# Antibody Fv mutations against a Hyphomicrobiales nucleotidyl transferase domain protein

The target is a polymerase nucleotidyl transferase domain-containing protein from Hyphomicrobiales.

Target sequence: MTQGGLSPSLDAAVERLRALAPVERVILFGSRARGDHDHDSDWDLCVLLNDDIPPGIYTPGAMWRAVRDLGLPIHVVPMRRSVYEAKRLDVNALAHDVAREGIVLFDEAAGPRP

Starting Fv, with the heavy chain (HC) and light chain (LC) each numbered sequentially: VH: QVQLQESGPGLVKPSETLSLTCTVSGFSVSTGAWHWVRQAPGKGLEWLGVILGGGITFYNTPFTSRLTISVDTSKNQFSLKLSSVTAADTAVYYCARKSRVAISHWGQGTLVTVSS VL: EIVLTQSPDFQSVTPKEKVTITCRASQSVEENLHWYQQKPDQSPKLLIKHATELESGIPSRFSGSGSGTDFTLTINSLEAEDAATYYCQQLYPFPFTFGQGTKLEIK

Modelled complex:
Amino acid sequence: MTQGGLSPSLDAAVERLRALAPVERVILFGSRARGDHDHDSDWDLCVLLNDDIPPGIYTPGAMWRAVRDLGLPIHVVPMRRSVYEAKRLDVNALAHDVAREGIVLFDEAAGPRP
Amino acid sequence: QVQLQESGPGLVKPSETLSLTCTVSGFSVSTGAWHWVRQAPGKGLEWLGVILGGGITFYNTPFTSRLTISVDTSKNQFSLKLSSVTAADTAVYYCARKSRVAISHWGQGTLVTVSS
Amino acid sequence: EIVLTQSPDFQSVTPKEKVTITCRASQSVEENLHWYQQKPDQSPKLLIKHATELESGIPSRFSGSGSGTDFTLTINSLEAEDAATYYCQQLYPFPFTFGQGTKLEIK
Repeated sequence: MTQGGLSPSLDAAVERLRALAPVERVILFGSRARGDHDHDSDWDLCVLLNDDIPPGIYTPGAMWRAVRDLGLPIHVVPMRRSVYEAKRLDVNALAHDVAREGIVLFDEAAGPRP
Repeated sequence: QVQLQESGPGLVKPSETLSLTCTVSGFSVSTGAWHWVRQAPGKGLEWLGVILGGGITFYNTPFTSRLTISVDTSKNQFSLKLSSVTAADTAVYYCARKSRVAISHWGQGTLVTVSS
Repeated sequence: EIVLTQSPDFQSVTPKEKVTITCRASQSVEENLHWYQQKPDQSPKLLIKHATELESGIPSRFSGSGSGTDFTLTINSLEAEDAATYYCQQLYPFPFTFGQGTKLEIK
């Protein structure tokens, strides 16, 4: 029997990240999005932030602390929206992999639709 | 190399649960993104949902209350259950696998008719 | 939900002609737009992935272009075997969606 219950934990992670920071998009990427993970693989979340954020506030560590108690090994990579847009076609950049194979969990541009 | 085969009853009565299984060979079901897509006769393709490795699921909006996708790693299968069916659920049902960027492998499809 | 609108819905075409099918997204999907071919009574087959990348084993007469909201599938010299229904699909945000389809027939 498989476990389909991981979605509530990712939904909770998205909500906590949105409460913490000016999030424009949350994208699941890496081996879990590709489906080539092992049991111990992290759940990699790329968090696109509004460009107007102050530097040094929304670090990977700060964002991880918001989600660390949800029972999943979540790794958070914050990125300014403009950095993502500038790099998403650069084959050597993380943004490229995120854009190509990532799964969008939240996008503020899509609005609050059921 | 990767092969997917749908199986299940071809006829389901209204109000009952449509239940299908996709048997996967050539790749482990525990690693991948496994989709269900349907096509009503003479109509276009409709995405139903996906289950990712690790068991996370996403369902198309009209189906969130009726659809369950699950994985059985011991049999290398993933499954679809659609409850409370009506004639509008009559369709060919495809299981499919997303590779890195796109859905690249499809089952042959199985027609399910909802009729009393 | 992202709506993908294909044009035309139907086209009767002569072999050897260049055929162009468009797909317009209701909001940007970046490059996450894919094209499928479906012949009668067959499963869909992936032709173009990530807007412009030809899938392995697909003839080079097929090509894709576009980014953001406007995408094009081109068949540079139509063969009789290319008579089929063509779908675009986005895999960017949930829910994933398909275009309504474009049916090509041979004159």

All structures and binding outcomes here are computational predictions, and none has been measured.

## Step 1: LC Glu31Lys

The starting Fv is the first template, the best design so far. In CDR-L1, LC Glu31 forms a salt bridge with target Arg88 and rests against Leu89. The change to lysine seems to hurt predicted binding, so the template stays. The variant cannot be placed reliably on the target, probably because lysine turns attraction to Arg88 into repulsion.

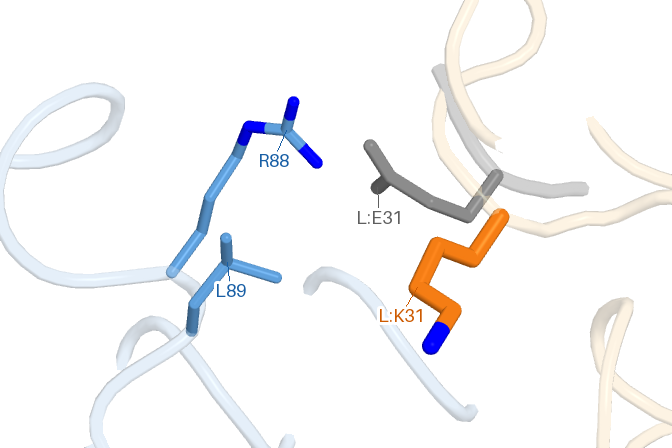
LC Glu31Lys, with the old side chain in gray, the new one in orange, and target Arg88 and Leu89 in blue. The close-ups each come from a single predicted structure, whose polar contacts are dashed; the description keeps to bonds found in a majority of the models.

## Step 2: LC Asn32Trp + Tyr92Asp

LC Asn32 (CDR-L1) hydrogen-bonds to the backbone of target Ala99, while LC Tyr92 (CDR-L3) hydrogen-bonds to target Arg25 and lies against Val104. Judged against the template, the pair lowers predicted binding and is dropped. No dependable complex emerges. Crowding by tryptophan, loss of the tyrosine ring, or both could be responsible.

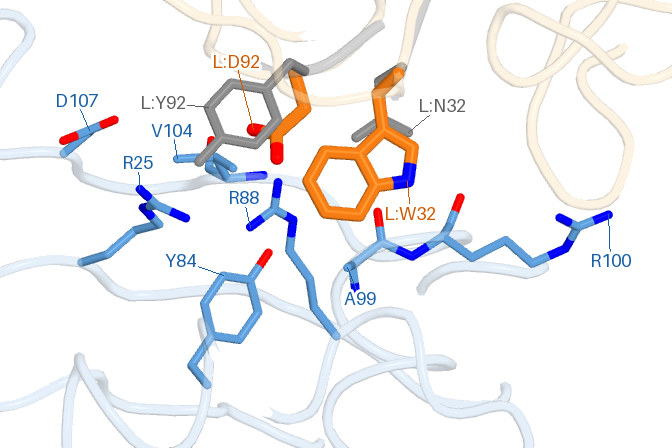
LC Asn32Trp + Tyr92Asp overlaid on the template's pose, with target Arg25, Ala99 and Val104.

## Step 3: HC Gly55Glu

HC Gly55, in CDR-H2, has no consistent contact with the target. Our model estimates that glutamate here boosts binding, and the variant becomes the template. Glu55 forms a salt bridge with target Arg32 and a hydrogen bond with His37, which likely explains the gain. The Fv also shifts: HC Thr31 meets target Asp36, and HC Ile56 leaves target Ser7 and Leu10.

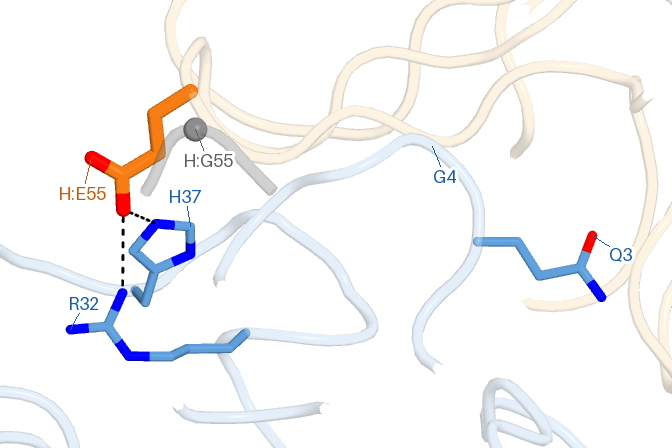
HC Gly55Glu with target Arg32 and His37.

## Step 4: LC Glu53Ala

LC Glu53, in CDR-L2, makes a salt bridge with target Arg100. Alanine appears to impair modelled binding, so glutamate stays. The variant has no clear placement, which suggests that this charge pair helps anchor the light chain.

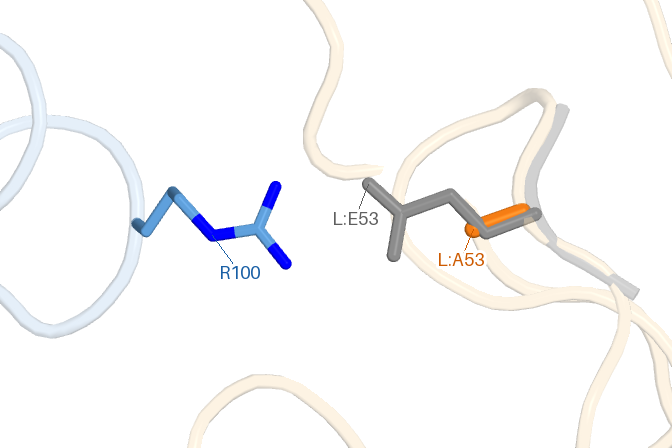
LC Glu53Ala with target Arg100.

## Step 5: HC Glu55Arg + Tyr59Phe

In CDR-H2, HC Glu55 engages target Arg32 and His37, and HC Tyr59 sits against target Gly4. According to the prediction, this variant binds far worse than the template, and it is discarded. Its binding geometry is uncertain. Arginine facing target Arg32 is a plausible cause, although loss of the tyrosine hydroxyl is not tested separately.

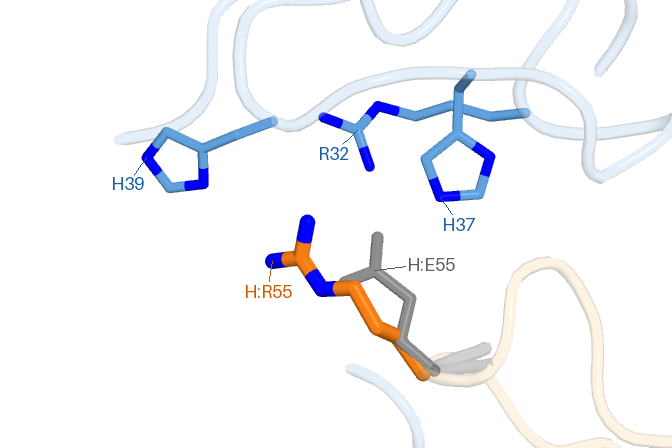
HC Glu55Arg overlaid on the template's pose, with target Arg32, His37 and His39.

## Step 6: HC Phe58Tyr

HC Phe58, in CDR-H2, contacts target Gln3, Ile103 and Leu105. Our model suggests that tyrosine has little effect on recognition, and the template stays. The Fv shifts, leaving Tyr58 just grazing target Leu10, Asp11 and Leu105. Some other contacts disappear, including the hydrogen bond from HC Glu55 to target His37. The contacts do not explain why this costs so little.

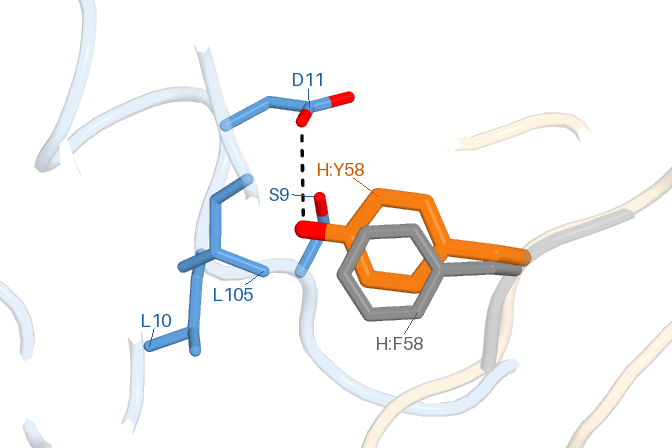
HC Phe58Tyr with target Leu10, Asp11 and Leu105, the template overlaid on the new pose.

## Step 7: LC Pro93Arg + Phe94Leu

In CDR-L3, LC Pro93 only brushes target Val104, and LC Phe94 touches target Gln3. The double change seems to help predicted binding and is carried forward. Arg93 settles against Val104, while Leu94 reaches target Ile103 as well as Gln3. LC Tyr92 gains a hydrogen bond to target Asp107, though HC Phe58 loses Ile103 and Leu105. The loop may fit this hydrophobic strand better, but neither mutation can be credited alone.

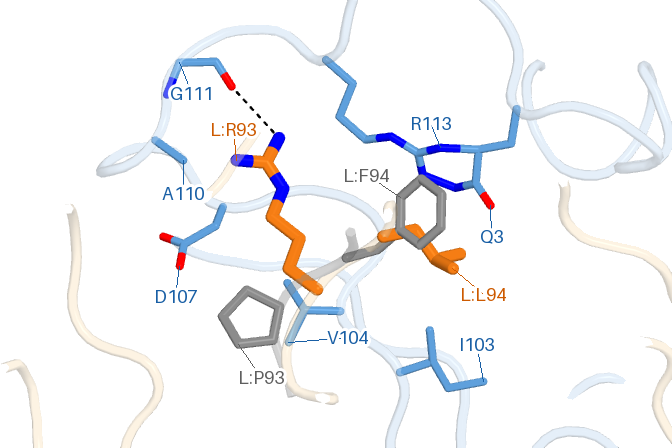
LC Pro93Arg + Phe94Leu with target Gln3, Ile103, Val104 and Asp107.

## Step 8: HC Thr31Ser + Arg100Gly

HC Thr31 (CDR-H1) leans on target Asp36. HC Arg100 (CDR-H3), initially paired with target Glu101, has no stable partner in this template. Relative to the template, the two mutations improve predicted binding, and both are kept.

Ser31 hydrogen-bonds to the backbone of target His37, and Gly100 bonds backbone to backbone with target Arg34. HC Lys98 gains a hydrogen bond to the backbone of target Ala33, while HC Gly32 and LC Tyr92 lose theirs to target Gly35 and Asp107, respectively. Smaller residues may let the loops sit closer to the target's main chain.

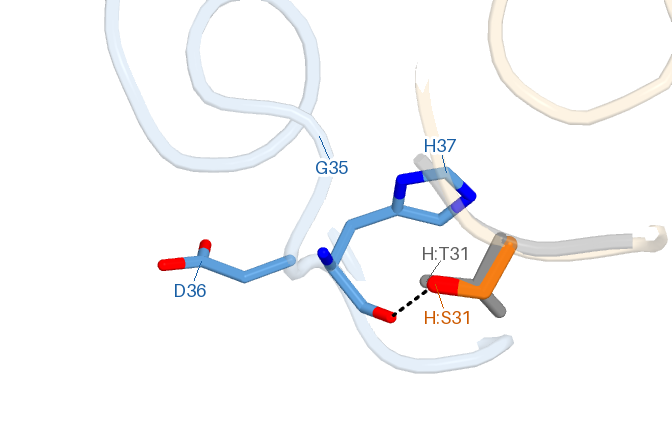
HC Thr31Ser with target Gly35, Asp36 and His37, the previous template overlaid on the new pose.

## Step 9: HC Ala33Asn

HC Ala33, in CDR-H1, makes only glancing contact with target Gly35. Our model estimates that asparagine strengthens binding, and it joins the template. Asn33 fits against Gly35 and hydrogen-bonds to the backbones of target Arg32 and Ala33. Its short amide probably suits the backbone groups exposed where this helix ends.

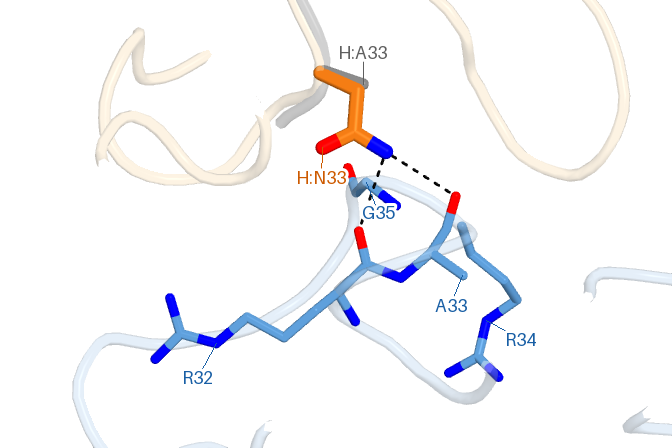
HC Ala33Asn with target Arg32, Ala33, Arg34 and Gly35.

## Step 10: LC His50Gln

LC His50, in CDR-L2, lies against target Arg100. Glutamine appears to have no real effect on computed binding and is not adopted. It makes the same contact, so the ring seems dispensable.

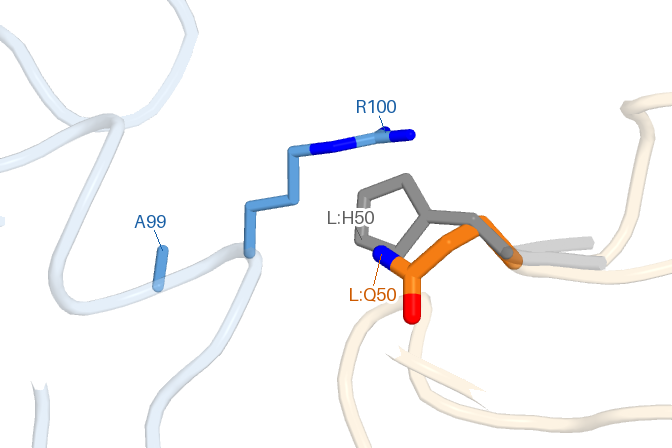
LC His50Gln with target Ala99 and Arg100.

## Step 11: LC Tyr92Asp + Pro95Trp

LC Tyr92 hydrogen-bonds to target Arg25 and holds Val104 through packing and a backbone hydrogen bond. LC Pro95, also in CDR-L3, has no lasting target contact. The variant is predicted to bind far worse than the template and is rejected. Neither new residue engages the target steadily, and LC Phe96 loses target Ile103. Both variants containing Asp92 fare worse, which points to the tyrosine, but neither isolates it. Replacing proline may also distort the loop.

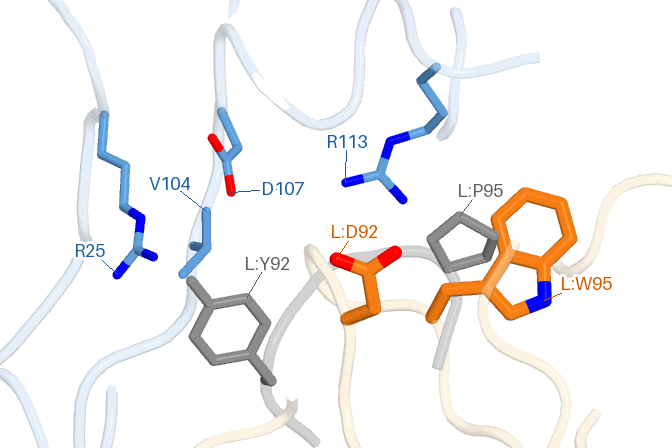
LC Tyr92Asp + Pro95Trp with target Arg25, Val104, Asp107 and Arg113.

## Step 12: HC Lys98Ile

HC Lys98, in CDR-H3, hydrogen-bonds to the backbone of target Ala33. Our model suggests that isoleucine hinders recognition, so lysine stays. Ile98 merely skims target Arg34, and the likely cost is the hydrogen bond that a nonpolar side chain cannot donate.

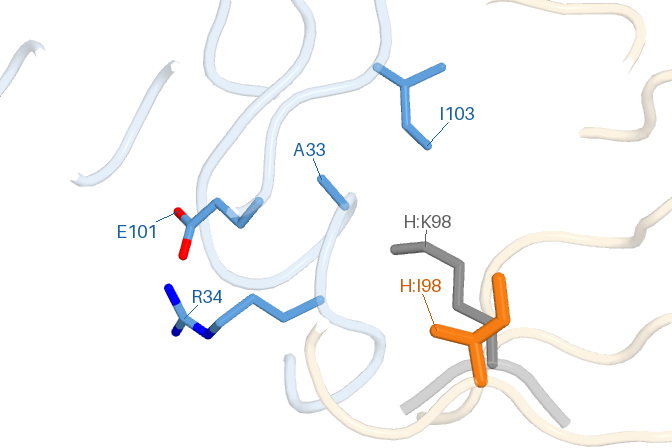
HC Lys98Ile with target Ala33 and Arg34.

## Step 13: HC Gly32Ser + Asn33Gln

In CDR-H1, HC Gly32 lightly touches target Gly35 and His37, and HC Asn33 bonds to the backbones of target Arg32 and Ala33. The change seems to hurt predicted binding badly and is dropped. Ser32 gains a backbone hydrogen bond with Gly35, but Gln33 keeps only the bond to Ala33, and the HC Ser31 backbone loses its bond to His37. This snug region may not accommodate extra bulk from one or both mutations.

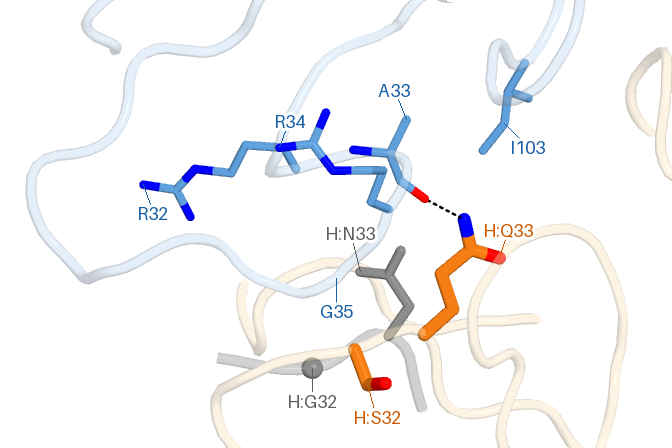
HC Gly32Ser + Asn33Gln with target Arg32, Ala33 and Gly35.

## Step 14: HC Leu52Met

HC Leu52, in CDR-H2, rests on target Trp43. Judged against the template, methionine leaves predicted binding about the same, and leucine stays. Met52 reaches target Leu28 as well as Trp43, while HC Glu55 loses its contacts with target Arg32 and Trp43. The gain and losses may cancel.

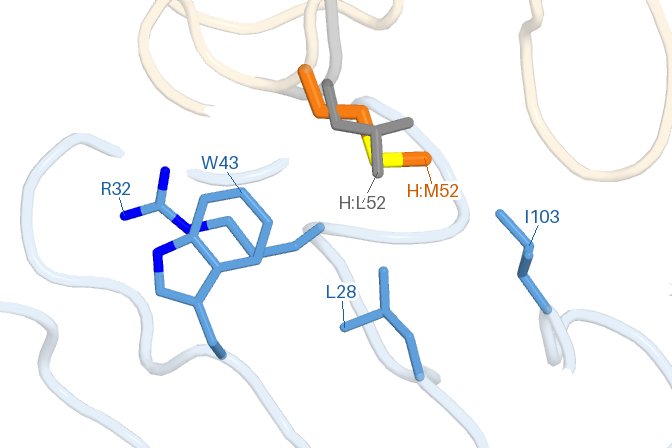
HC Leu52Met with target Leu28, Arg32 and Trp43.

## Step 15: HC Gly100Arg

This mutation restores the original arginine in place of HC Gly100, whose backbone bonds to that of target Arg34. Our model estimates essentially no change in binding, so glycine stays. The arginine forms salt bridges with target Asp97 and Glu101 but lies against target Arg34 and Arg100, where like charge may offset the benefit. The tie hints that Thr31Ser mattered more in step 8, though the template has since changed.

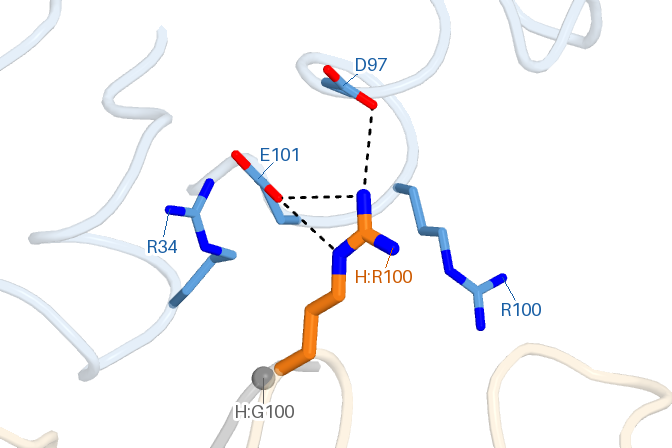
HC Gly100Arg with target Arg34, Asp97, Arg100 and Glu101.

## Step 16: LC Leu91His + Arg93Glu

In CDR-L3, LC Leu91 grazes target Gly102 and Ile103, and LC Arg93 lies on target Val104. The pair appears to impair predicted binding and is not kept. Both new residues retain those contacts, but Glu93 sits near target Asp107. Repulsion between the acids is a likely cause, though histidine may contribute.

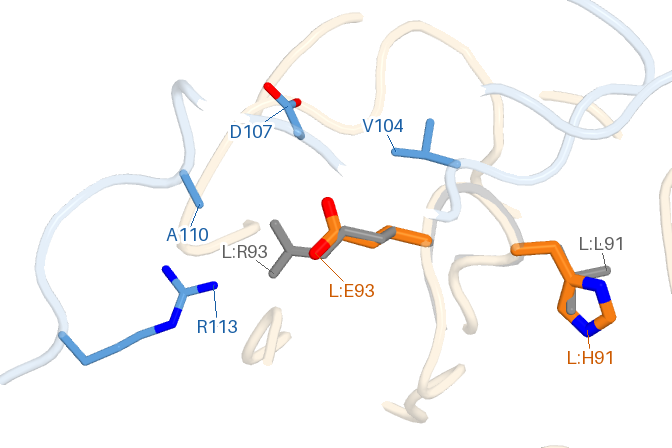
LC Leu91His + Arg93Glu with target Val104, Asp107 and Arg113.

## Resulting design

The best design carries HC Thr31Ser + Ala33Asn + Gly55Glu + Arg100Gly and LC Pro93Arg + Phe94Leu. It is predicted to bind far better than the starting Fv, with a confidently modelled interface.

Final sequence: VH: QVQLQESGPGLVKPSETLSLTCTVSGFSVSSGNWHWVRQAPGKGLEWLGVILGGEITFYNTPFTSRLTISVDTSKNQFSLKLSSVTAADTAVYYCARKSGVAISHWGQGTLVTVSS VL: EIVLTQSPDFQSVTPKEKVTITCRASQSVEENLHWYQQKPDQSPKLLIKHATELESGIPSRFSGSGSGTDFTLTINSLEAEDAATYYCQQLYRLPFTFGQGTKLEIK

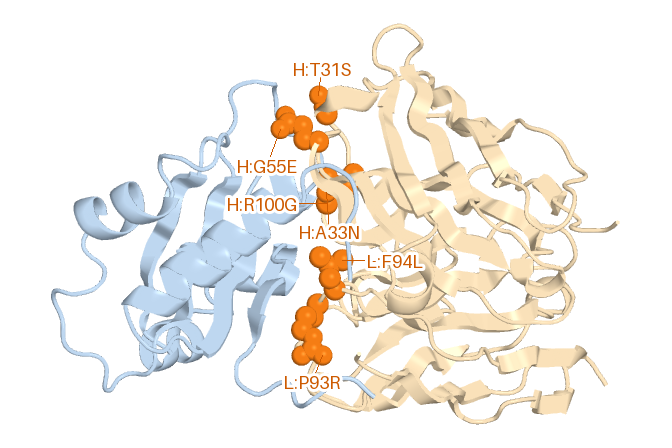
The whole complex, with the target in pale blue, the Fv in pale orange and the mutated side chains as orange spheres.

## What the predictions favor

The predictions favor acidic side chains opposite the target's arginines: HC Glu55 for Arg32, LC Glu31 for Arg88 and LC Glu53 for Arg100. Along the target backbone from Arg32 to His37, they favor hydrogen-bond donors of suitable reach, namely HC Asn33, HC Lys98 and probably HC Ser31. The target strand at Ile103 and Val104 seems best covered by aromatic LC Tyr92, long-chained LC Arg93 and hydrophobic LC Leu94, although that evidence comes from paired mutations.

HC positions 52, 58 and 100 and LC position 50 tolerate the alternatives tried. The predictions argue against removing or reversing the anchoring negative charges and against a nonpolar residue at HC 98. Less certainly, they disfavor added bulk at HC 32 and 33 and acids at LC 92 and 93.